An arginine on a helix of the target, a DUF5615 domain-containing protein, stands out at this site: in the starting model, all three CDRs of the nanobody come close to it. Around it lie acidic side chains and more arginines, with a patch of leucines and prolines to one side.

Target sequence: MHLLIDAQLPPALCGWFAERGLIATHVSTELGGQTPDAIIAAHVERHGMILVTKDDDFLLRHPPVKSRLLWFRCGNISNRGLRIWLDVRWPMIAERLDQGDRVIEAR

Starting nanobody: QLQLVETGGGLVKPGGSLRLSCVVSGFPINLFDYAWVRQAPGKELEWVSTIKTYQGNTYYEDSVRGRFTISTDNAKNTLYLQMSSLKPEDTAVYYCARNYGASPSSLGDLDPWGQGTQVTVSS

A model of the two together, with the target as the first chain:
Amino acid sequence: MHLLIDAQLPPALCGWFAERGLIATHVSTELGGQTPDAIIAAHVERHGMILVTKDDDFLLRHPPVKSRLLWFRCGNISNRGLRIWLDVRWPMIAERLDQGDRVIEAR
Amino acid sequence: QLQLVETGGGLVKPGGSLRLSCVVSGFPINLFDYAWVRQAPGKELEWVSTIKTYQGNTYYEDSVRGRFTISTDNAKNTLYLQMSSLKPEDTAVYYCARNYGASPSSLGDLDPWGQGTQVTVSS
Repeated sequence: MHLLIDAQLPPALCGWFAERGLIATHVSTELGGQTPDAIIAAHVERHGMILVTKDDDFLLRHPPVKSRLLWFRCGNISNRGLRIWLDVRWPMIAERLDQGDRVIEAR
Repeated sequence: QLQLVETGGGLVKPGGSLRLSCVVSGFPINLFDYAWVRQAPGKELEWVSTIKTYQGNTYYEDSVRGRFTISTDNAKNTLYLQMSSLKPEDTAVYYCARNYGASPSSLGDLDPWGQGTQVTVSS
């Protein structure tokens, strides 16, 4: 299970996921911070990765086939606010990751 | 945005069969999970069935197990509830809803909902 964190989310989430036993990389280090969505989508499909994003338009334009999507419906939020928001929601997210769900929406 | 529309409700005699349809628009149906929920007159909402579309797992409330079958047709972007051996206690408005939670039977993790379709089982 390898998570790829979209450019609009902070690279610090890699550490947040690592504390929870998950391998996560950020688009800025793996592909480049200006990588178009189509290239990100092809990359996650090729490697069977889980894309972590805030962008609901990604799902519409690039629905996963062999990849998975973790979709944060958190709006505009500070990095500190995002960690608190995720800490509250982690039990549900973890359970759905374990179940193999293709699209996981956190609200 | 994801939209759900139910059709196929109606009046049916006890022991009869009916198939409900839920047309999904906005996204391919197989990206999400779905539930059927019903509300009998004057009663609370009752979860009926769930399908987790990626792996195909299905779940049923005990009173409908063996009588109802949830399924999807990806080509038509449509969710179905095949109901057979219908009983008067199955009379209700039936809703389809997208299930975004981990539990297959939670009513709190359903959004969006369809507008509902009436099923009446009566002599």

Every structure and binding effect here is inferred by computation, and none has been measured. Numbering is sequential along each chain, with no antibody scheme. Each variant is compared with its parent, the best design up to that point.

### Variant 1: Y54D

Y54D, in CDR2, ranks lower than the starting design. The binder's Tyr54 rests against target Arg102, while the aspartate variant cannot be placed with confidence. An acid might seem a natural partner for arginine, but aspartate is short and may be repelled by the neighboring target Asp101.

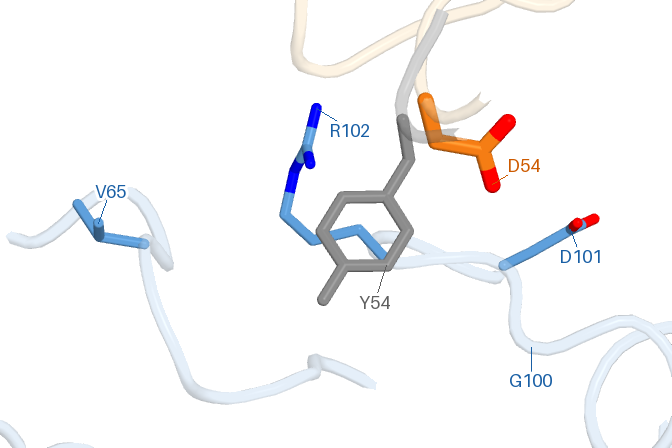
Y54D near target Asp101 and Arg102, with the old side chain gray, the new one orange and target residues blue. Only one of the repeated predictions is pictured each time, with dashes for its possible hydrogen bonds; the text goes by what most predictions agree on, which may be fewer bonds.

### Variant 2: Y100R

With Y100R in CDR3, the nanobody is predicted to bind worse. Its Tyr100 lies against target Arg107 and forms a backbone hydrogen bond with target Arg96, the helical arginine. The variant has no reliable pose, though adding positive charge between these arginines is a plausible problem.

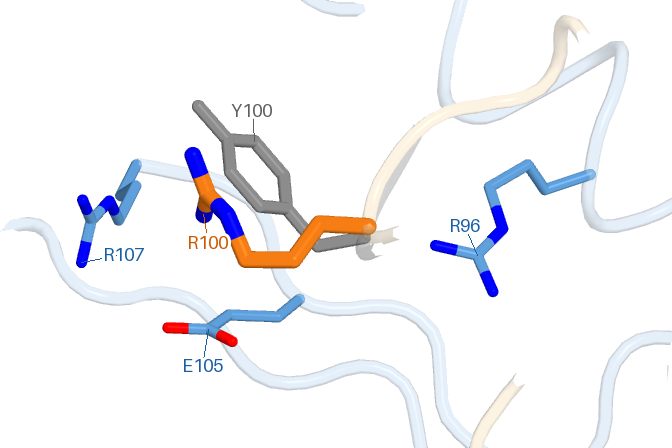
Y100R with target Arg96, Glu105 and Arg107.

### Variant 3: D33N

The CDR1 mutation D33N ranks higher and becomes the parent. The binder's Asp33 has a salt bridge to target Arg96 but also sits near the like charge of target Asp101. Asn33 gives up the bridge and hydrogen bonds to Asp101. Meanwhile, binder Lys52 loses both its own salt bridge to Asp101 and its close approach to Arg96.

The likely lesson is that, where the target mixes opposite charges, relieving repulsion can be worth the loss of salt bridges.

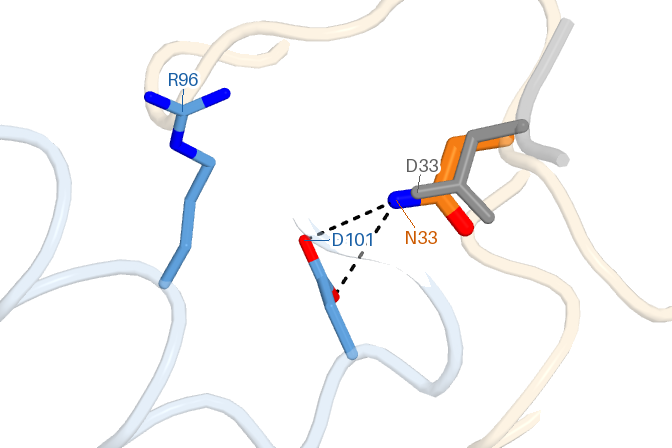
D33N beside target Arg96 and Asp101.

### Variant 4: Y100R

Y100R, now on the Asn33 parent, ranks far lower. The binder's tyrosine still meets target Arg107 and Arg96 in the parent, and the arginine version again has no dependable placement. Neutralizing binder position 33 evidently does not make a positive charge welcome here.

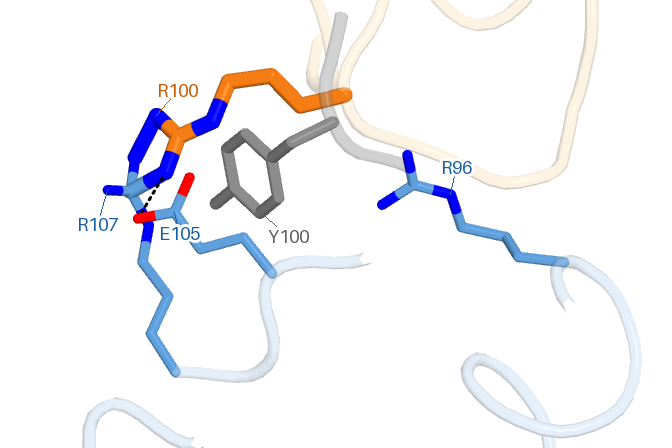
Y100R among target Arg96, Glu105 and Arg107.

### Variant 5: L31D

Predicted binding is much worse with L31D in CDR1. The binder's Leu31 sits against target Pro63 and Pro64, whose rings offer a nonpolar surface. The variant's pose is uncertain, but aspartate would presumably shed water there with little to compensate.

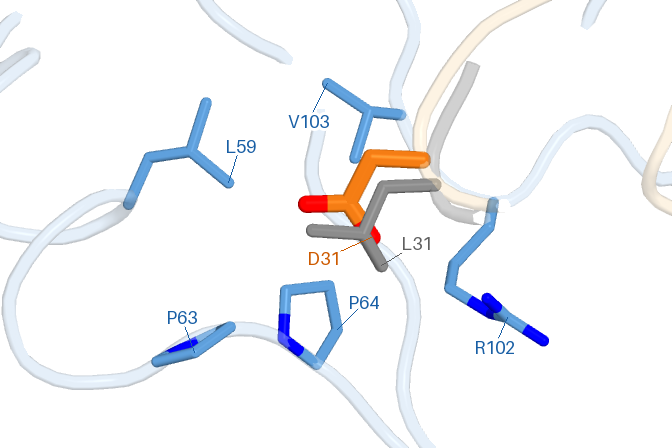
L31D with target Pro63, Pro64 and Arg102.

### Variant 6: Y54Q

Y54Q is predicted to bind better and is carried forward with D33N. In the parent, binder Tyr54 contacts target Gly100 and Arg102. Gln54 stays against Arg102 and adds a hydrogen bond to it, while binder Gln1 picks up a contact with target Leu60.

Compare the aspartate tried here earlier. Glutamine is longer and neutral, which probably lets it engage the arginine without repelling target Asp101.

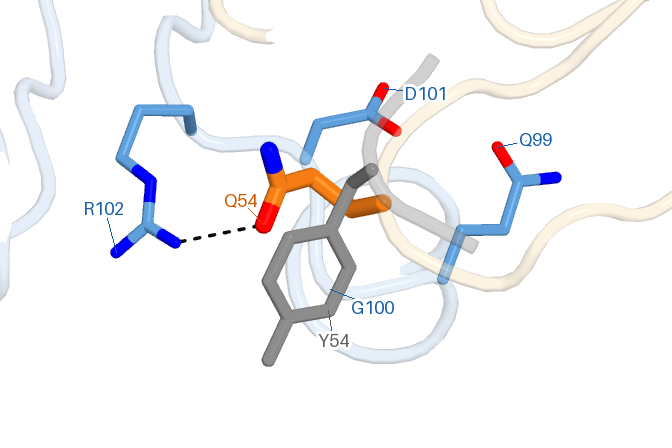
Y54Q alongside target Gln99, Gly100, Asp101 and Arg102.

### Variant 7: G101D

G101D, in CDR3, drops far below the parent in rank. The binder's Gly101 only grazes target Arg96. The new aspartate brushes target Met92 and Arg96 without forming a salt bridge, and binder Gln1 leaves target Leu60. These small changes hardly explain so large a loss. An unpaired charge, or the loss of glycine's backbone freedom, may be responsible.

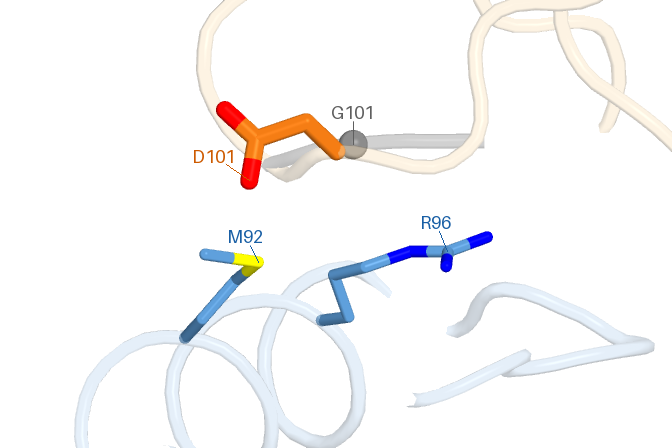
G101D near target Met92 and Arg96.

### Variant 8: L31K

The L31K variant is predicted to bind far worse. Binder Leu31 touches target Pro64 in this parent, and no trustworthy pose emerges with lysine. Since both charges fare badly here, losing the nonpolar contact seems to matter more than the sign of the charge.

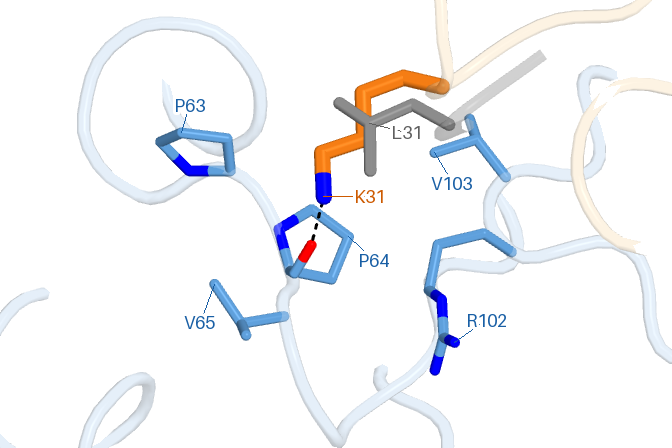
L31K with target Pro63, Pro64 and Arg102.

### Variant 9: G101Y

G101Y ranks lower than the parent. Where glycine just skims target Arg96, the tyrosine residue leans on target Met92 and makes a backbone hydrogen bond to Arg96. Binder Gln55 gains a hydrogen bond to target Asp101, and binder Ala102 reaches Met92, although binder Gln1 loses target Leu60.

The fuller set of contacts does not account for the result. As with aspartate, the loop may simply prefer a shape that glycine adopts more easily.

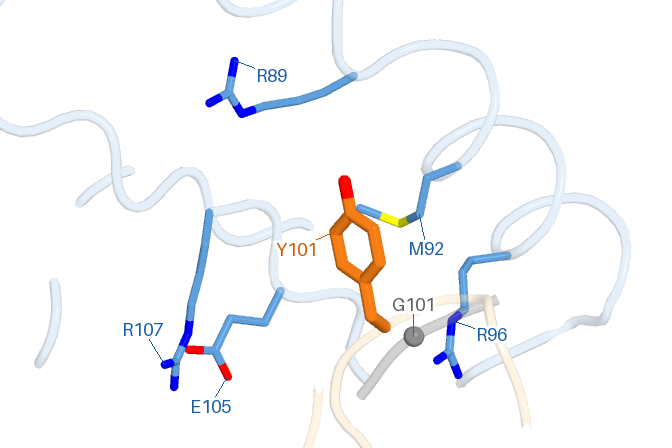
G101Y with target Met92, Arg96 and nearby residues.

### Variant 10: F32L

F32L in CDR1 makes predicted binding much worse. The binder's Phe32 spans target Leu59 and Val103, whereas leucine reaches only Val103. Binder Gln1 also loses target Leu60. New contacts from binder Gln55 to target Asp101 and from binder Tyr100 to target Glu105 do not make up the difference. The position appears to need the ring's size as well as its hydrophobicity.

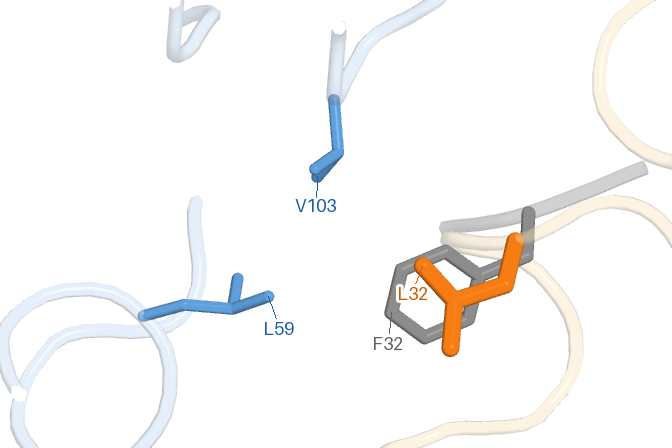
F32L beside target Leu59 and Val103.

### Variant 11: F27L

F27L, also in CDR1, ranks higher and joins D33N and Y54Q in the parent. The binder's Phe27 contacts target Leu59 and Leu60. Leu27 keeps both and adds target Pro63, while binder Gln1 lets go of Leu60.

The same substitution thus has opposite outcomes at binder positions 27 and 32. Here, leucine's forked tip may follow the uneven surface better than a flat ring. The Gln1 contact disappears in both better and worse variants, so it probably counts for little.

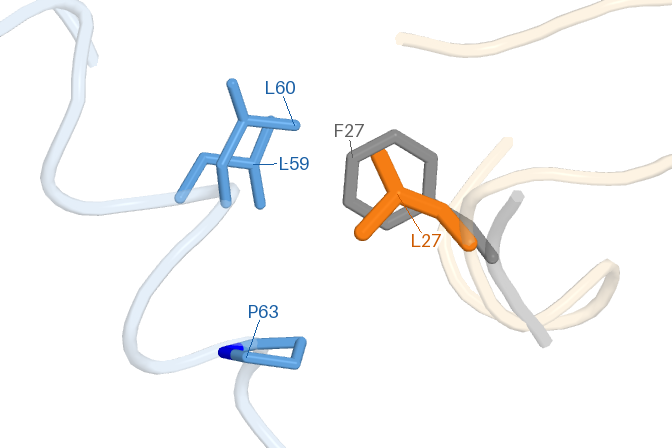
F27L with target Leu59, Leu60 and Pro63.

### Variant 12: R98V

R98V, at the base of CDR3, is predicted to bind worse. The binder's Arg98 forms a salt bridge with target Glu105 while lying near the positive target Arg107. Valine makes no lasting contact. Elsewhere, binder Leu31 gains target Val103 and binder Ala102 loses target Arg96.

Like D33N, this removes an attraction and a repulsion together. This time no hydrogen bond replaces them, and the bridge seems worth its cost.

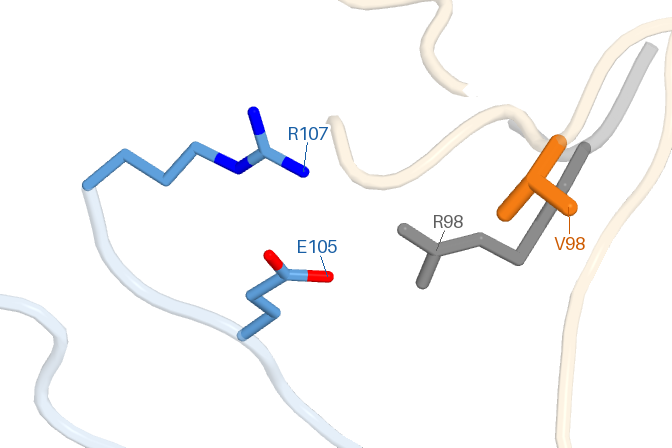
R98V near target Glu105 and Arg107.

### Variant 13: L31Y

With L31Y, the design ranks much lower. Binder Leu31 now nestles against target Pro64 and Arg102, and the tyrosine variant finds no convincing pose. Tyrosine is uncharged, so size and shape probably matter here too.

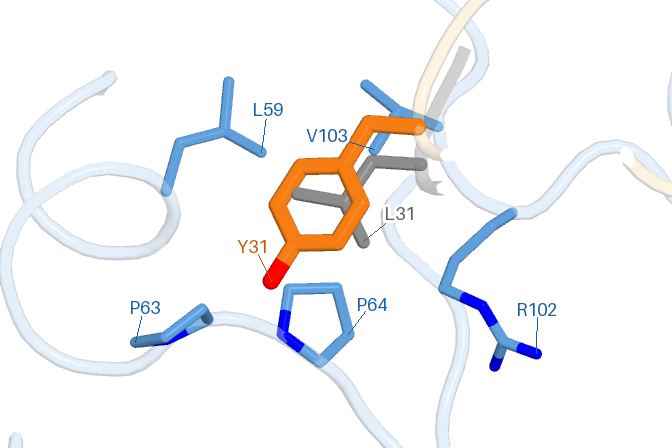
L31Y among target Pro63, Pro64, Arg102 and Val103.

### Variant 14: G101D

G101D, repeated on the Leu27 parent, is again predicted to bind far worse. Glycine's faint contact with target Arg96 becomes a similarly faint contact with target Met92 and Arg96. The contacts still offer no explanation, but the repeat supports a preference for glycine.

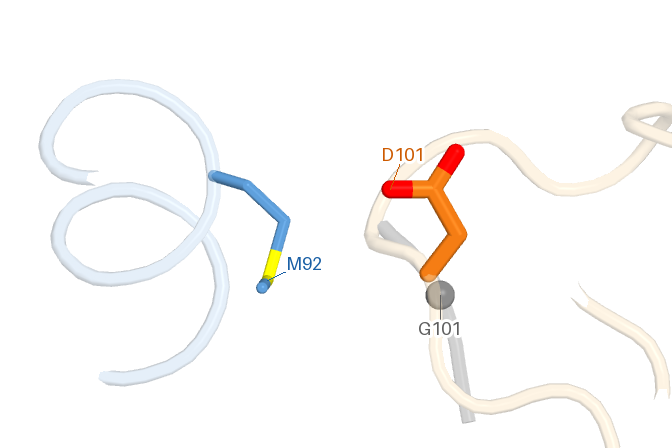
G101D next to target Met92.

### Variant 15: L27I

L27I ranks far below the parent. The binder's Leu27 covers target Leu59, Leu60 and Pro63, but isoleucine retains only Leu59. These side chains are isomers, which points to shape: isoleucine branches next to the backbone and apparently cannot spread across the patch as leucine does.

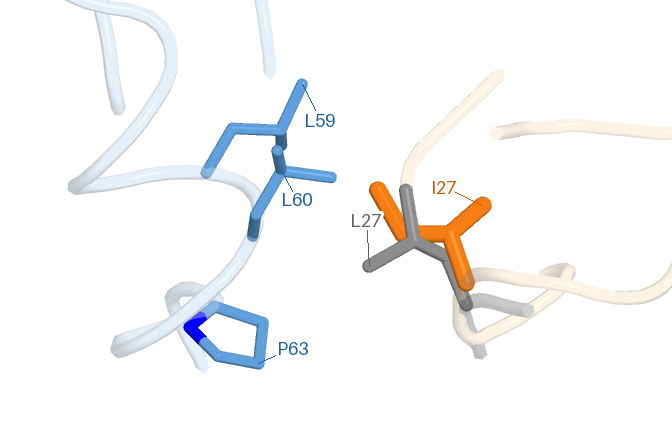
L27I with target Leu59, Leu60 and Pro63.

### Variant 16: N33S

The prediction for N33S is worse binding. The hydrogen bond from binder Asn33 to target Asp101 disappears, and serine finds no consistent partner. It is neutral and polar like asparagine, but probably too short to cross the gap.

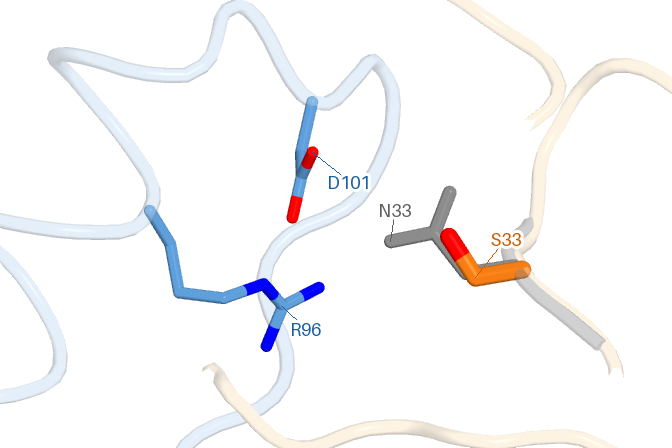
N33S near target Arg96 and Asp101.

### Variant 17: L31K

L31K on the current parent once more ranks far lower. It replaces the binder leucine that contacts target Pro64 and Arg102, and the resulting pose is unreliable. Lysine would plausibly suit neither the proline ring nor the arginine's charge.

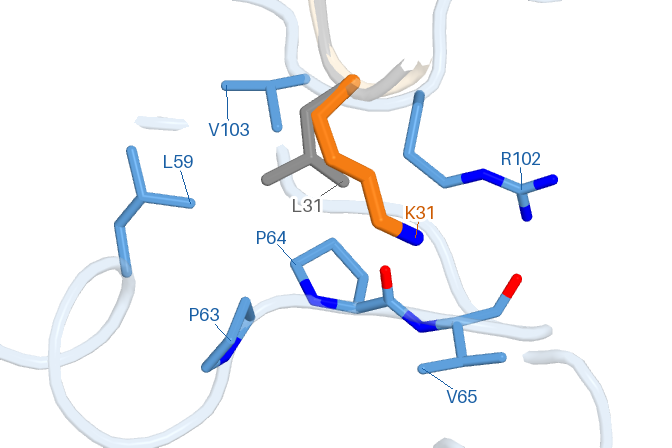
L31K laid onto the parent's pose, with target Pro63, Pro64 and Arg102.

### Variant 18: F32D

F32D is predicted to bind much worse. The binder's Asp32 forms a salt bridge with target Arg96 but abandons the ring's contacts with target Leu59 and Val103. Binder Leu31 gains target Pro63, while binder Gln54 and Ala102 lose their contacts with target Asp101 and Arg96, respectively. Taken with F32L, this suggests that covering the hydrophobic patch is worth more than a new charge pair.

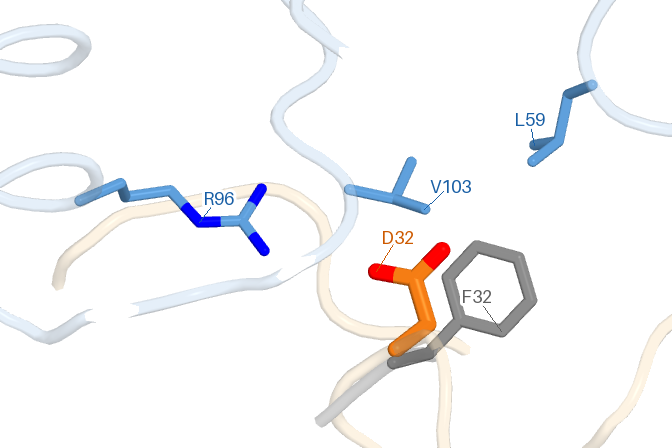
F32D with target Leu59, Arg96 and Val103.

### Variant 19: N33R

N33R ranks about level with the parent, so Asn33 stays. Arginine turns the hydrogen bond with target Asp101 into a salt bridge and hydrogen bonds to target Gln99, but it also lies against the like-charged target Arg96.

The surroundings shift as well. Binder Asn99 and the backbone of binder Gly101 gain hydrogen bonds to Arg96, while binder Tyr100 loses its own. Binder Leu31 gains target Val103, and binder Gln54 and Gln55 lose packing against target Asp101 and Gln99, respectively. The gains and costs appear to cancel.

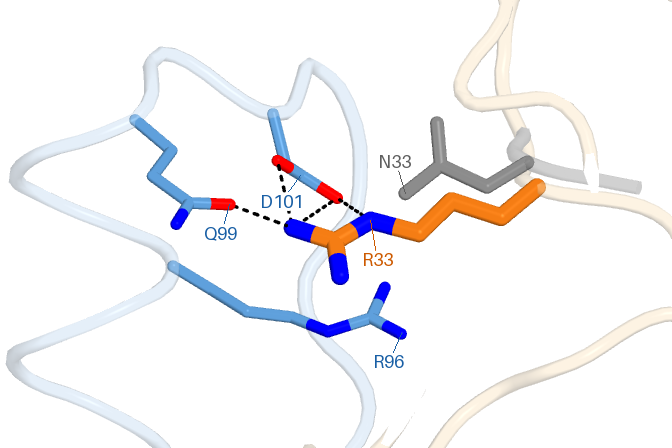
N33R beside target Arg96, Gln99 and Asp101.

### The resulting design

The best design carries F27L, D33N and Y54Q. It ranks far higher than the start, and its interface is predicted with moderate confidence.

Final nanobody: QLQLVETGGGLVKPGGSLRLSCVVSGLPINLFNYAWVRQAPGKELEWVSTIKTQQGNTYYEDSVRGRFTISTDNAKNTLYLQMSSLKPEDTAVYYCARNYGASPSSLGDLDPWGQGTQVTVSS

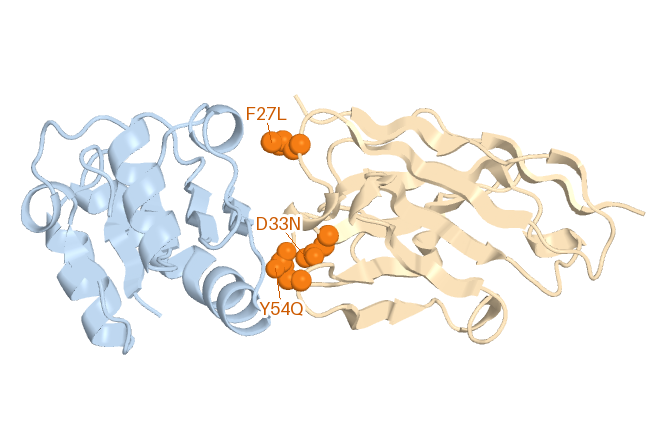
The final complex, with the target pale blue, the binder pale orange and the F27L, D33N and Y54Q side chains as orange spheres.

### What this target wants

The predictions favor closely fitted hydrophobic side chains in CDR1: Leu27 over target Leu59, Leu60 and Pro63, Leu31 against target Pro64 and Arg102, and Phe32 across target Leu59 and Val103. They disfavor charge or a bulky ring at binder position 31, a smaller side chain at 32, and isoleucine's early branch at 27.

Facing target Asp101 and Arg102, they favor neutral amides long enough to hydrogen bond, namely binder Asn33 and Gln54. Aspartate does worse at both positions, while arginine at 33 is tolerated without gain. Binder Lys52 and Gln55 add hydrogen bonds to target Gln99, though no variant tests them.

In CDR3, the models prefer Arg98 paired with target Glu105, Tyr100 against target Arg107, and glycine at position 101. Binder Ala102, against target Glu95 and Arg96, and binder Asp111, bridged to Arg107, complete the interface but are also untested. Above all, the predictions argue against giving up a fitted nonpolar contact for a charge, or adding a charge without checking its neighbors on the target.